The target is ribosome-binding factor A from Bacteroidota.

Target sequence: METIKQQRVASVIKRALSEIFVNEAKEWFGDAMITVTVVRVTADLKLAKVYLSIYGIADKNEVLKEIQILKPQIKNLMVQKIRHQLRWMPDLQFFIDDSLDYIEKIDNILNK

Starting binder sequence: SENEEFIEELRAMIAQTIEYINFYRDMAEEWRAALEEMDEDDEDYEDFEEEAAFYANRKRLFEKQERKLRRELDKPLALQ

Backbone model:
Amino acid sequence: METIKQQRVASVIKRALSEIFVNEAKEWFGDAMITVTVVRVTADLKLAKVYLSIYGIADKNEVLKEIQILKPQIKNLMVQKIRHQLRWMPDLQFFIDDSLDYIEKIDNILNK
Amino acid sequence: SENEEFIEELRAMIAQTIEYINFYRDMAEEWRAALEEMDEDDEDYEDFEEEAAFYANRKRLFEKQERKLRRELDKPLALQ
Repeated sequence: METIKQQRVASVIKRALSEIFVNEAKEWFGDAMITVTVVRVTADLKLAKVYLSIYGIADKNEVLKEIQILKPQIKNLMVQKIRHQLRWMPDLQFFIDDSLDYIEKIDNILNK
Repeated sequence: SENEEFIEELRAMIAQTIEYINFYRDMAEEWRAALEEMDEDDEDYEDFEEEAAFYANRKRLFEKQERKLRRELDKPLALQ
């Protein structure tokens, strides 16, 4: 169970990353739509685990690889957005959230 | 048989859907518990409300999927 301090950091990170992906995703990934769904921050506040829903034609694993390559740029943009809210930024680790894909899978199976 | 395989697939999907429901329920409860400790004028209060609502909505979405799956599981064999 996360503490309120972890939740405050997670909330700040989720908002900042969501804005970054909304503003940058077309240039970086074209037609892929990226939504930040879950952010979990470790108790020492040094790591944020960021779960992404990736929707569209693009290969999800390829998009995730590109996000890992772009991590320094993402961090730099985040620093600009959050410098007044956090004294320092945790490291970021990115994961795929496939829960909405699972809903689509269910609907496809039930309609066949 | 193919029908037995489909039934087992439905059951596995229900089990996985319940895991999502439990996760989103627990997340919503974590954020609501935090709200109970926060003043309404806290600068993060609205963001925490949005988080609690996000997870509650996700929970309801998967509850709807569970109902769809259970209805399919309950259908008479002649309809499949």

All structures and changes in binding described here are predictions from a computational model, not experimental observations.

What happens when the starting binder receives p.Met13Tyr/p.Phe48Tyr/p.Tyr55Leu/p.Glu72Ala? This step is expected to reduce affinity greatly, so the starting design remains the incumbent, the best so far. Both new tyrosines form hydrogen bonds, but binder Leu55 and Ala72 hardly reach target Val38 and Leu110, against which their larger predecessors rested. The added bonds may not repay the lost packing, although no single replacement can be blamed.

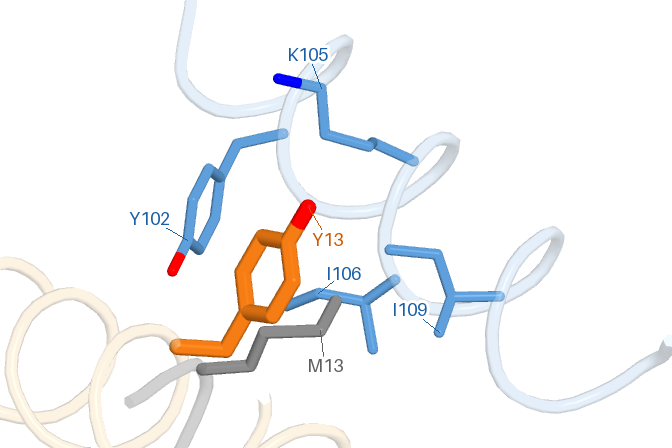
The p.Met13Tyr replacement, old side chain in gray and new in orange, with target Tyr102, Lys105, Ile106 and Ile109 in blue. These views use one predicted model apiece and draw its polar contacts as dashes; the description keeps to bonds found in a majority of the models.

How does p.Phe6Tyr/p.Glu30Ser/p.Glu49Gln/p.Gln65Thr fare? It is expected to enhance affinity, and all four replacements pass into the new incumbent. In the binder's first helix, Glu30 formed a salt bridge with target Arg40 but also lay near the negative target Glu2. Ser30 gives up both and adds a hydrogen bond to target Gln7, plausibly a useful trade. Binder Tyr6 and Thr65 pack less than their predecessors, and position 49 has no lasting contact. Elsewhere, binder Met13 and Thr17 gain hydrogen bonds to target Tyr102. The credit belongs to the set.

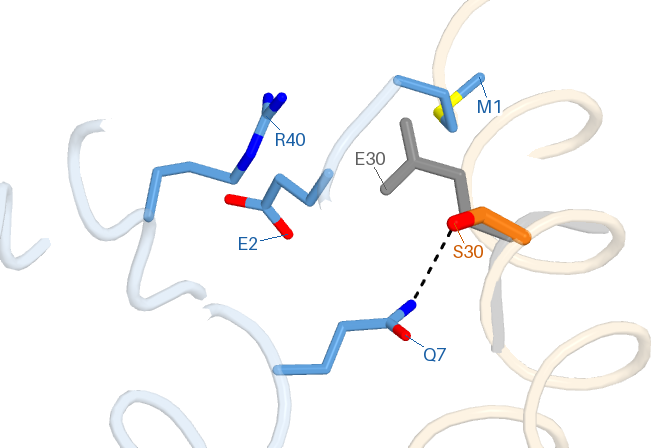
The p.Glu30Ser replacement with target Met1, Glu2, Gln7 and Arg40.

What does p.Ala34Ser/p.Lys68Arg do? Predicted affinity stays about level, and the incumbent is kept. Binder Ser34 adds a hydrogen bond to target Gln7. In the second helix, Arg68 retains the salt bridge to target Asp107 while reaching target Leu110 and Asn111. Extra polar contacts may bring little because the groups involved must give up bonds to water.

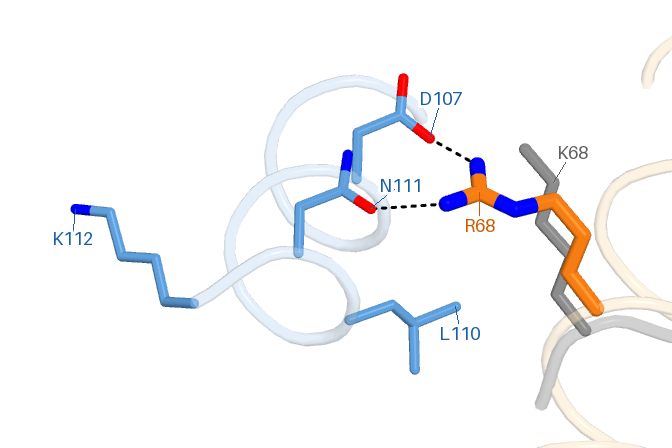
The p.Lys68Arg replacement beside target Asp107, Leu110, Asn111 and Lys112.

What follows from p.Met38Ala/p.Glu51Lys? The pair is expected to reduce affinity sharply and is discarded. Met38, in the binder's loop, only grazed target Arg8, whereas binder Glu51 both lay against target Lys14 and paired with its charge. Neither new residue holds a contact. The charge reversal is the likelier cause, since it offers a positive side chain to a positive partner.

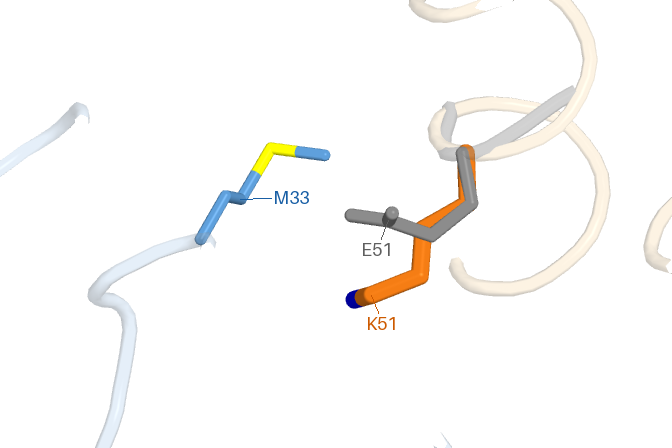
The p.Glu51Lys replacement with target Met33, the old binder superimposed on the new pose.

Where does p.Asp26Val/p.Glu37Val/p.Thr65Tyr/p.Lys68Ile lead? Expected affinity is much the same, so the incumbent stands. Binder Tyr65 spreads across target Ile103, Ile106 and Asp107, hydrogen bonding to the last. However, binder Ile68 cannot keep the salt bridge to that aspartate, and Val37 scarcely meets target Ile4. Gains and losses may cancel.

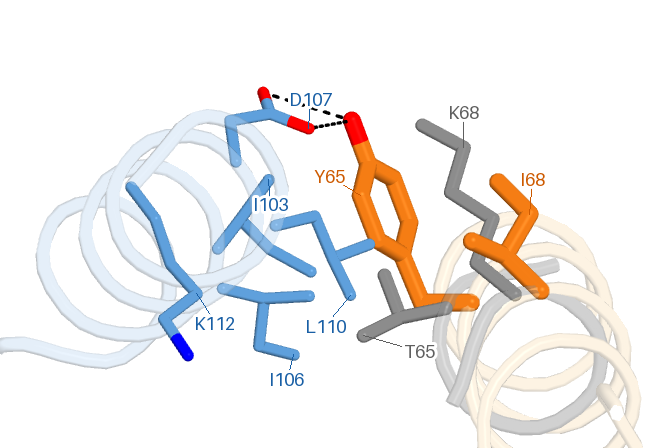
The p.Thr65Tyr/p.Lys68Ile replacements with target Ile103, Ile106, Asp107, Leu110 and Lys112.

What is the effect of p.Asp47Phe/p.Phe62Ile? Affinity is expected to hold steady, and neither replacement is adopted. Binder position 47 exchanges a salt bridge with target Arg15 for packing against that arginine and target Ser11, suggesting that this charge pair is negotiable. Binder Ile62 keeps the nonpolar contact with target Ile103 but no longer reaches target Ser99.

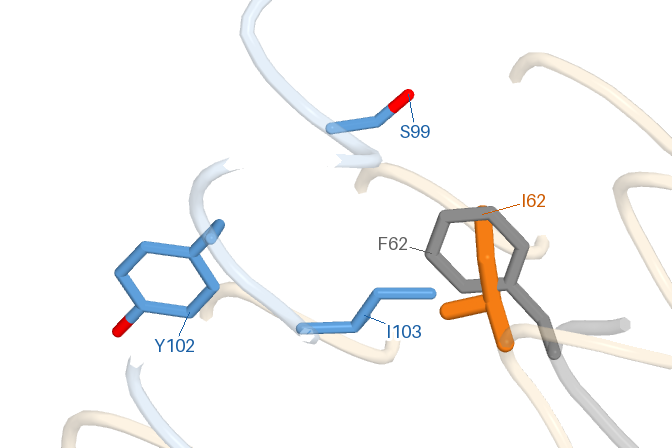
The p.Phe62Ile replacement near target Ser99, Tyr102 and Ile103.

How does the incumbent respond to p.Phe62Leu/p.Glu72Asp? This step is expected to reduce affinity and is set aside. Binder Leu62, like isoleucine before it, holds target Ile103 and loses target Ser99, while the shorter Asp72 still meets target Leu110. Binder Tyr24 also loses its hydrogen bond to target Ser99. That may contribute, but the contacts do not clearly explain why this step and the previous one differ.

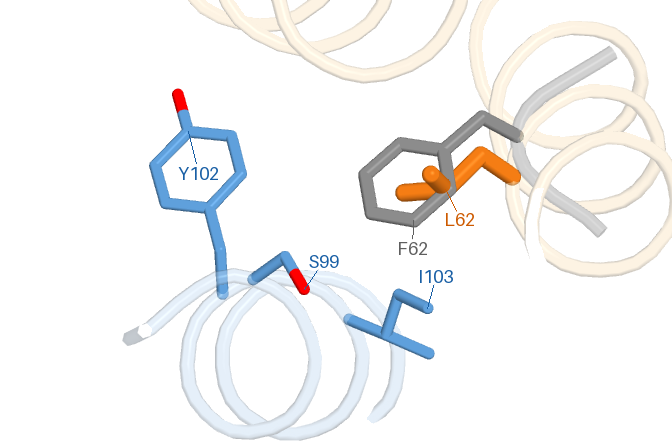
The p.Phe62Leu replacement near target Ser99, Tyr102 and Ile103.

What comes of p.Ser30His/p.Trp31His/p.Asp42Tyr/p.Leu61Trp? Together they are expected to reduce affinity substantially, leaving the incumbent in place. Binder His30 loses serine's hydrogen bonds to target Gln7, and His31 only brushes the glutamine that tryptophan covered. In the binder's loop, Tyr42 touches target Arg8 but cannot pair with its charge. The wider reach of binder Trp61, over target Leu100 and Ile103, apparently fails to compensate.

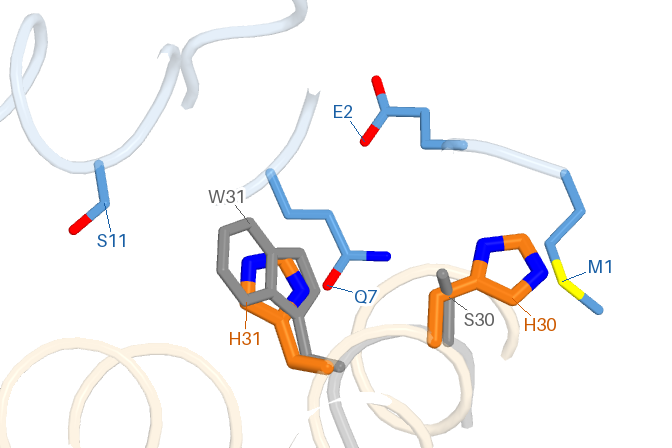
The p.Ser30His/p.Trp31His replacements with target Met1, Glu2, Gln7 and Ser11.

What about p.Trp31Tyr/p.Ala34Ser/p.Glu50Ala/p.Thr65Ala? Little change in affinity is predicted, and the incumbent continues. Binder Tyr31 still leans on target Gln7, to which Ser34 adds a hydrogen bond. Binder Glu50 had only a marginal contact with target Arg15 to lose, and Ala65 loosens the contact with target Ile106. Tyrosine may be an adequate substitute at position 31 because its ring still covers the glutamine.

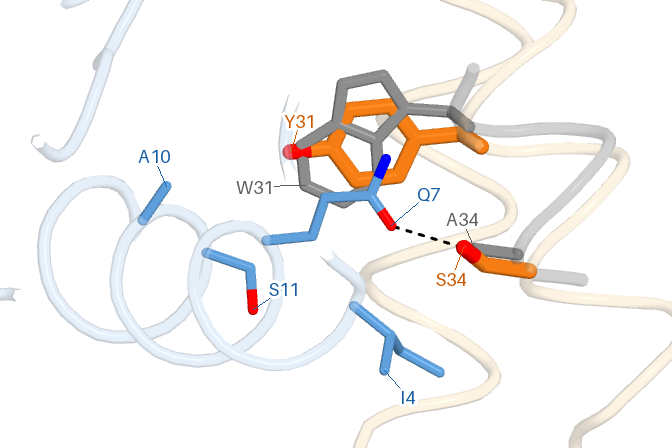
The p.Trp31Tyr/p.Ala34Ser replacements with target Ile4, Gln7, Ala10 and Ser11.

How does p.Met13Trp/p.Glu51Arg/p.Phe62Ser/p.Glu72Leu compare? It is expected to reduce affinity severely and is dropped. The binder cannot be placed reliably on the target, so its new contacts are unknown. Judging from the old ones, binder Arg51 might repel target Lys14, Trp13 might crowd target Tyr102 and Ile106, and Ser62 might leave target Ile103 uncovered.

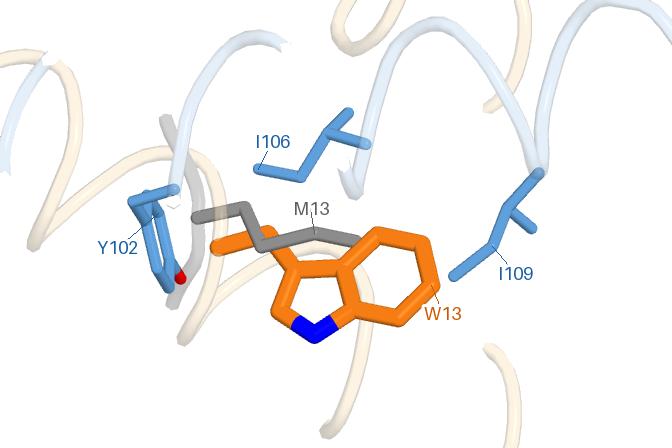
The p.Met13Trp replacement with target Tyr102, Ile106 and Ile109.

What results from p.Gln16Arg/p.Tyr20Thr in the binder's first helix? Modelled affinity is essentially unchanged, and the pair is not carried forward. Binder Arg16 stays against target Tyr102 and gains a salt bridge to target Asp98. The small Thr20 loses the ring's contacts with target Ser99 and Tyr102, so a new charge pair may be offsetting lost aromatic packing.

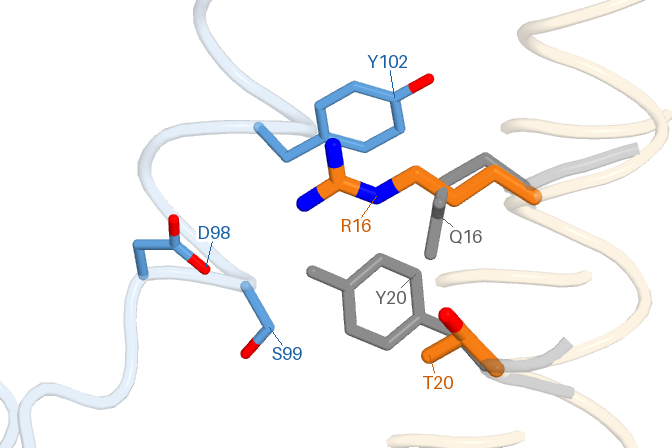
The p.Gln16Arg/p.Tyr20Thr replacements with target Asp98, Ser99 and Tyr102.

What does p.Phe23Tyr/p.Ala34Asp bring? It is expected to leave affinity about where it was, so the incumbent stays. The added hydroxyl of binder Tyr23 turns a glancing contact with target Arg40 into a hydrogen bond, and Asp34 rests on target Ile4 as alanine did. Again, an extra hydrogen bond comes without a clear predicted benefit.

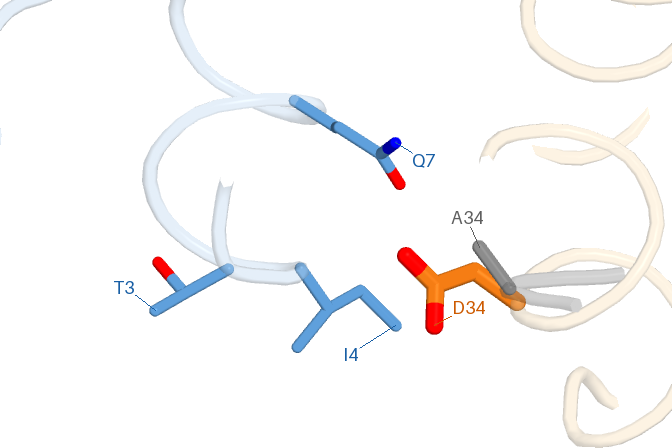
The p.Ala34Asp replacement beside target Thr3, Ile4 and Gln7.

How does p.Gln16Asn/p.Ala34Ile/p.Glu37Asp/p.Asp47Leu turn out? The combination is expected to reduce affinity and is not kept. Binder Asn16 gains a hydrogen bond to target Tyr102 and Ile34 reaches target Gln7, but the shortened Asp37 loses target Ile4. Binder Leu47 trades its salt bridge for packing, as phenylalanine did in a neutral step. Suspicion therefore leans toward the changes around target Ile4, though none was tested alone.

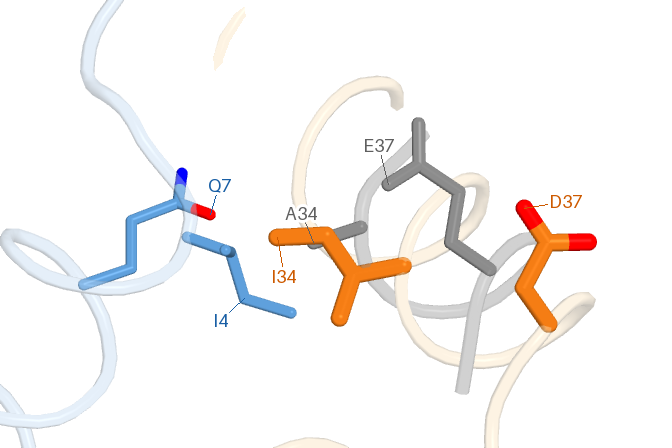
The p.Ala34Ile/p.Glu37Asp replacements with target Ile4 and Gln7.

What happens with p.Leu10Ile/p.Phe62His? This step is expected to enhance affinity, and the design carrying both replacements becomes the incumbent. Binder Ile10, like leucine, only skims target Leu110. Binder His62 keeps contact with both target Ser99 and Ile103, which isoleucine and leucine did not manage. A flat, partly polar ring may suit a spot between a hydroxyl and a hydrocarbon. Still, the contacts do not account for the gain: none is added, the hydrogen bonds to target Tyr102 disappear, and binder Leu61 leaves target Ile103.

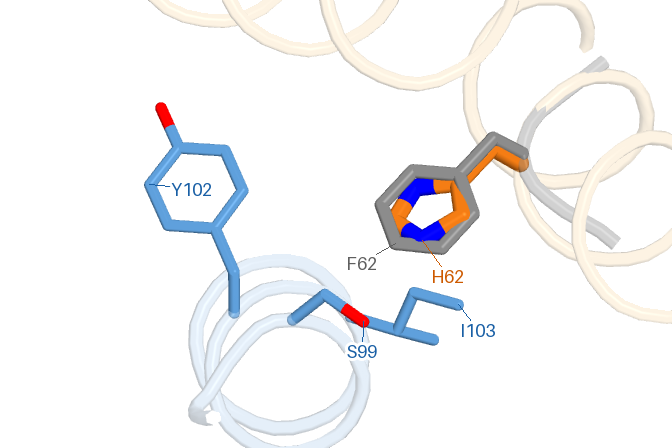
The p.Phe62His replacement near target Ser99, Tyr102 and Ile103.

Where does p.Ile10Leu/p.Gln16Met/p.Asp44Asn/p.Lys68Arg take this incumbent? It is expected to reduce affinity, so nothing is retained. Binder Asn44 offers target Arg8 a hydrogen bond in place of a salt bridge, while Met16 still lies against target Tyr102. Binder Arg68 adds the same contacts with target Leu110 and Asn111 as in an earlier neutral step. The lost charge is a plausible cause, though the reversal at binder position 10 could also matter.

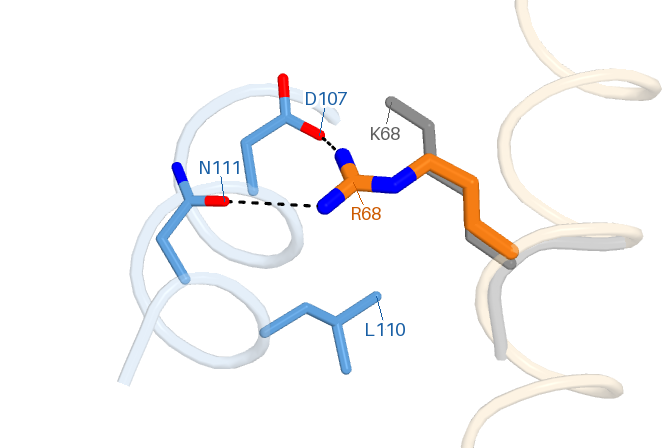
The p.Lys68Arg replacement beside target Asp107, Leu110 and Asn111.

What is the outcome of p.Tyr20Phe/p.Glu37Asn/p.Phe48Asp/p.Glu51Ile? These replacements are expected to reduce affinity greatly, and the incumbent remains. Binder Phe20 preserves tyrosine's packing, but Asn37 loses target Ile4, Asp48 abandons the ring's contacts with target Gln7 and Arg8, and Ile51 loses target Lys14. New salt bridges from binder Asp44 and Asp48 to target Arg15 seem a poor exchange for so much.

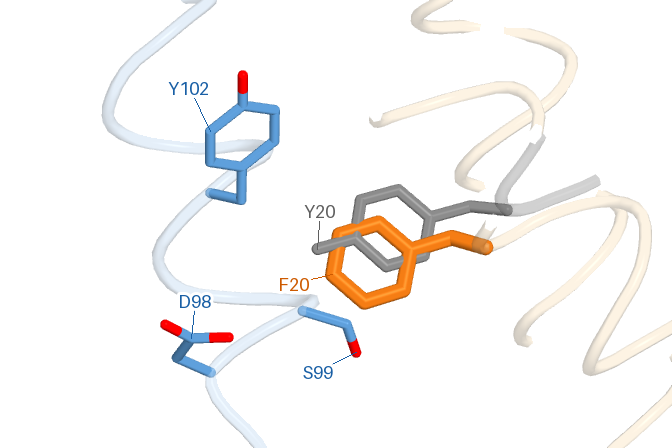
The p.Tyr20Phe replacement with target Asp98, Ser99 and Tyr102.

The best design overall carries p.Phe6Tyr/p.Leu10Ile/p.Glu30Ser/p.Glu49Gln/p.Phe62His/p.Gln65Thr. Its interface is modelled with confidence, and it is expected to bind more tightly than the starting design.

Final binder sequence: SENEEYIEEIRAMIAQTIEYINFYRDMAESWRAALEEMDEDDEDYEDFQEEAAFYANRKRLHEKTERKLRRELDKPLALQ

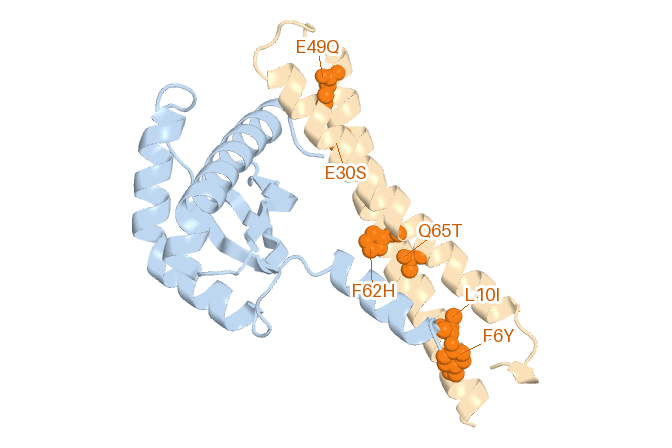
The whole final complex, with the target in pale blue, the binder in pale orange and side chains that differ from the start as orange spheres.

What, then, does this target want from a binder? Along the target's positively charged first helix, the predictions favor acidic partners: binder Glu51 for target Lys14, and binder Asp42 and Asp44 for target Arg8. Every step that removed Glu51 fared far worse, though always alongside other replacements. Nearby, they favor phenylalanine at binder position 48, a large aromatic ring at 31, and a small, neutral hydrogen bonding residue at 30 facing target Gln7.

Along the target helix bearing Tyr102, Ile103, Ile106, Ile109 and Leu110, the favored design supplies packing from binder Met13, Tyr20, Thr65, Leu69 and Glu72. A ring at binder position 62, histidine in the best design, spans target Ser99 and Ile103. Between these regions, binder Phe54 and Tyr55 cover target Thr37 and Val38, and binder Arg58 pairs with target Asp97, although positions 54, 58 and 69 were never varied.

Because replacements came in groups, the cautions are inferences. The predictions argue against a positive or nonpolar residue at binder position 51, neutralizing the acids facing target Arg8, bulky rings at 13, and shorter side chains at 55 or 72. They favor preserving existing packing and those key charge pairs over collecting extra hydrogen bonds.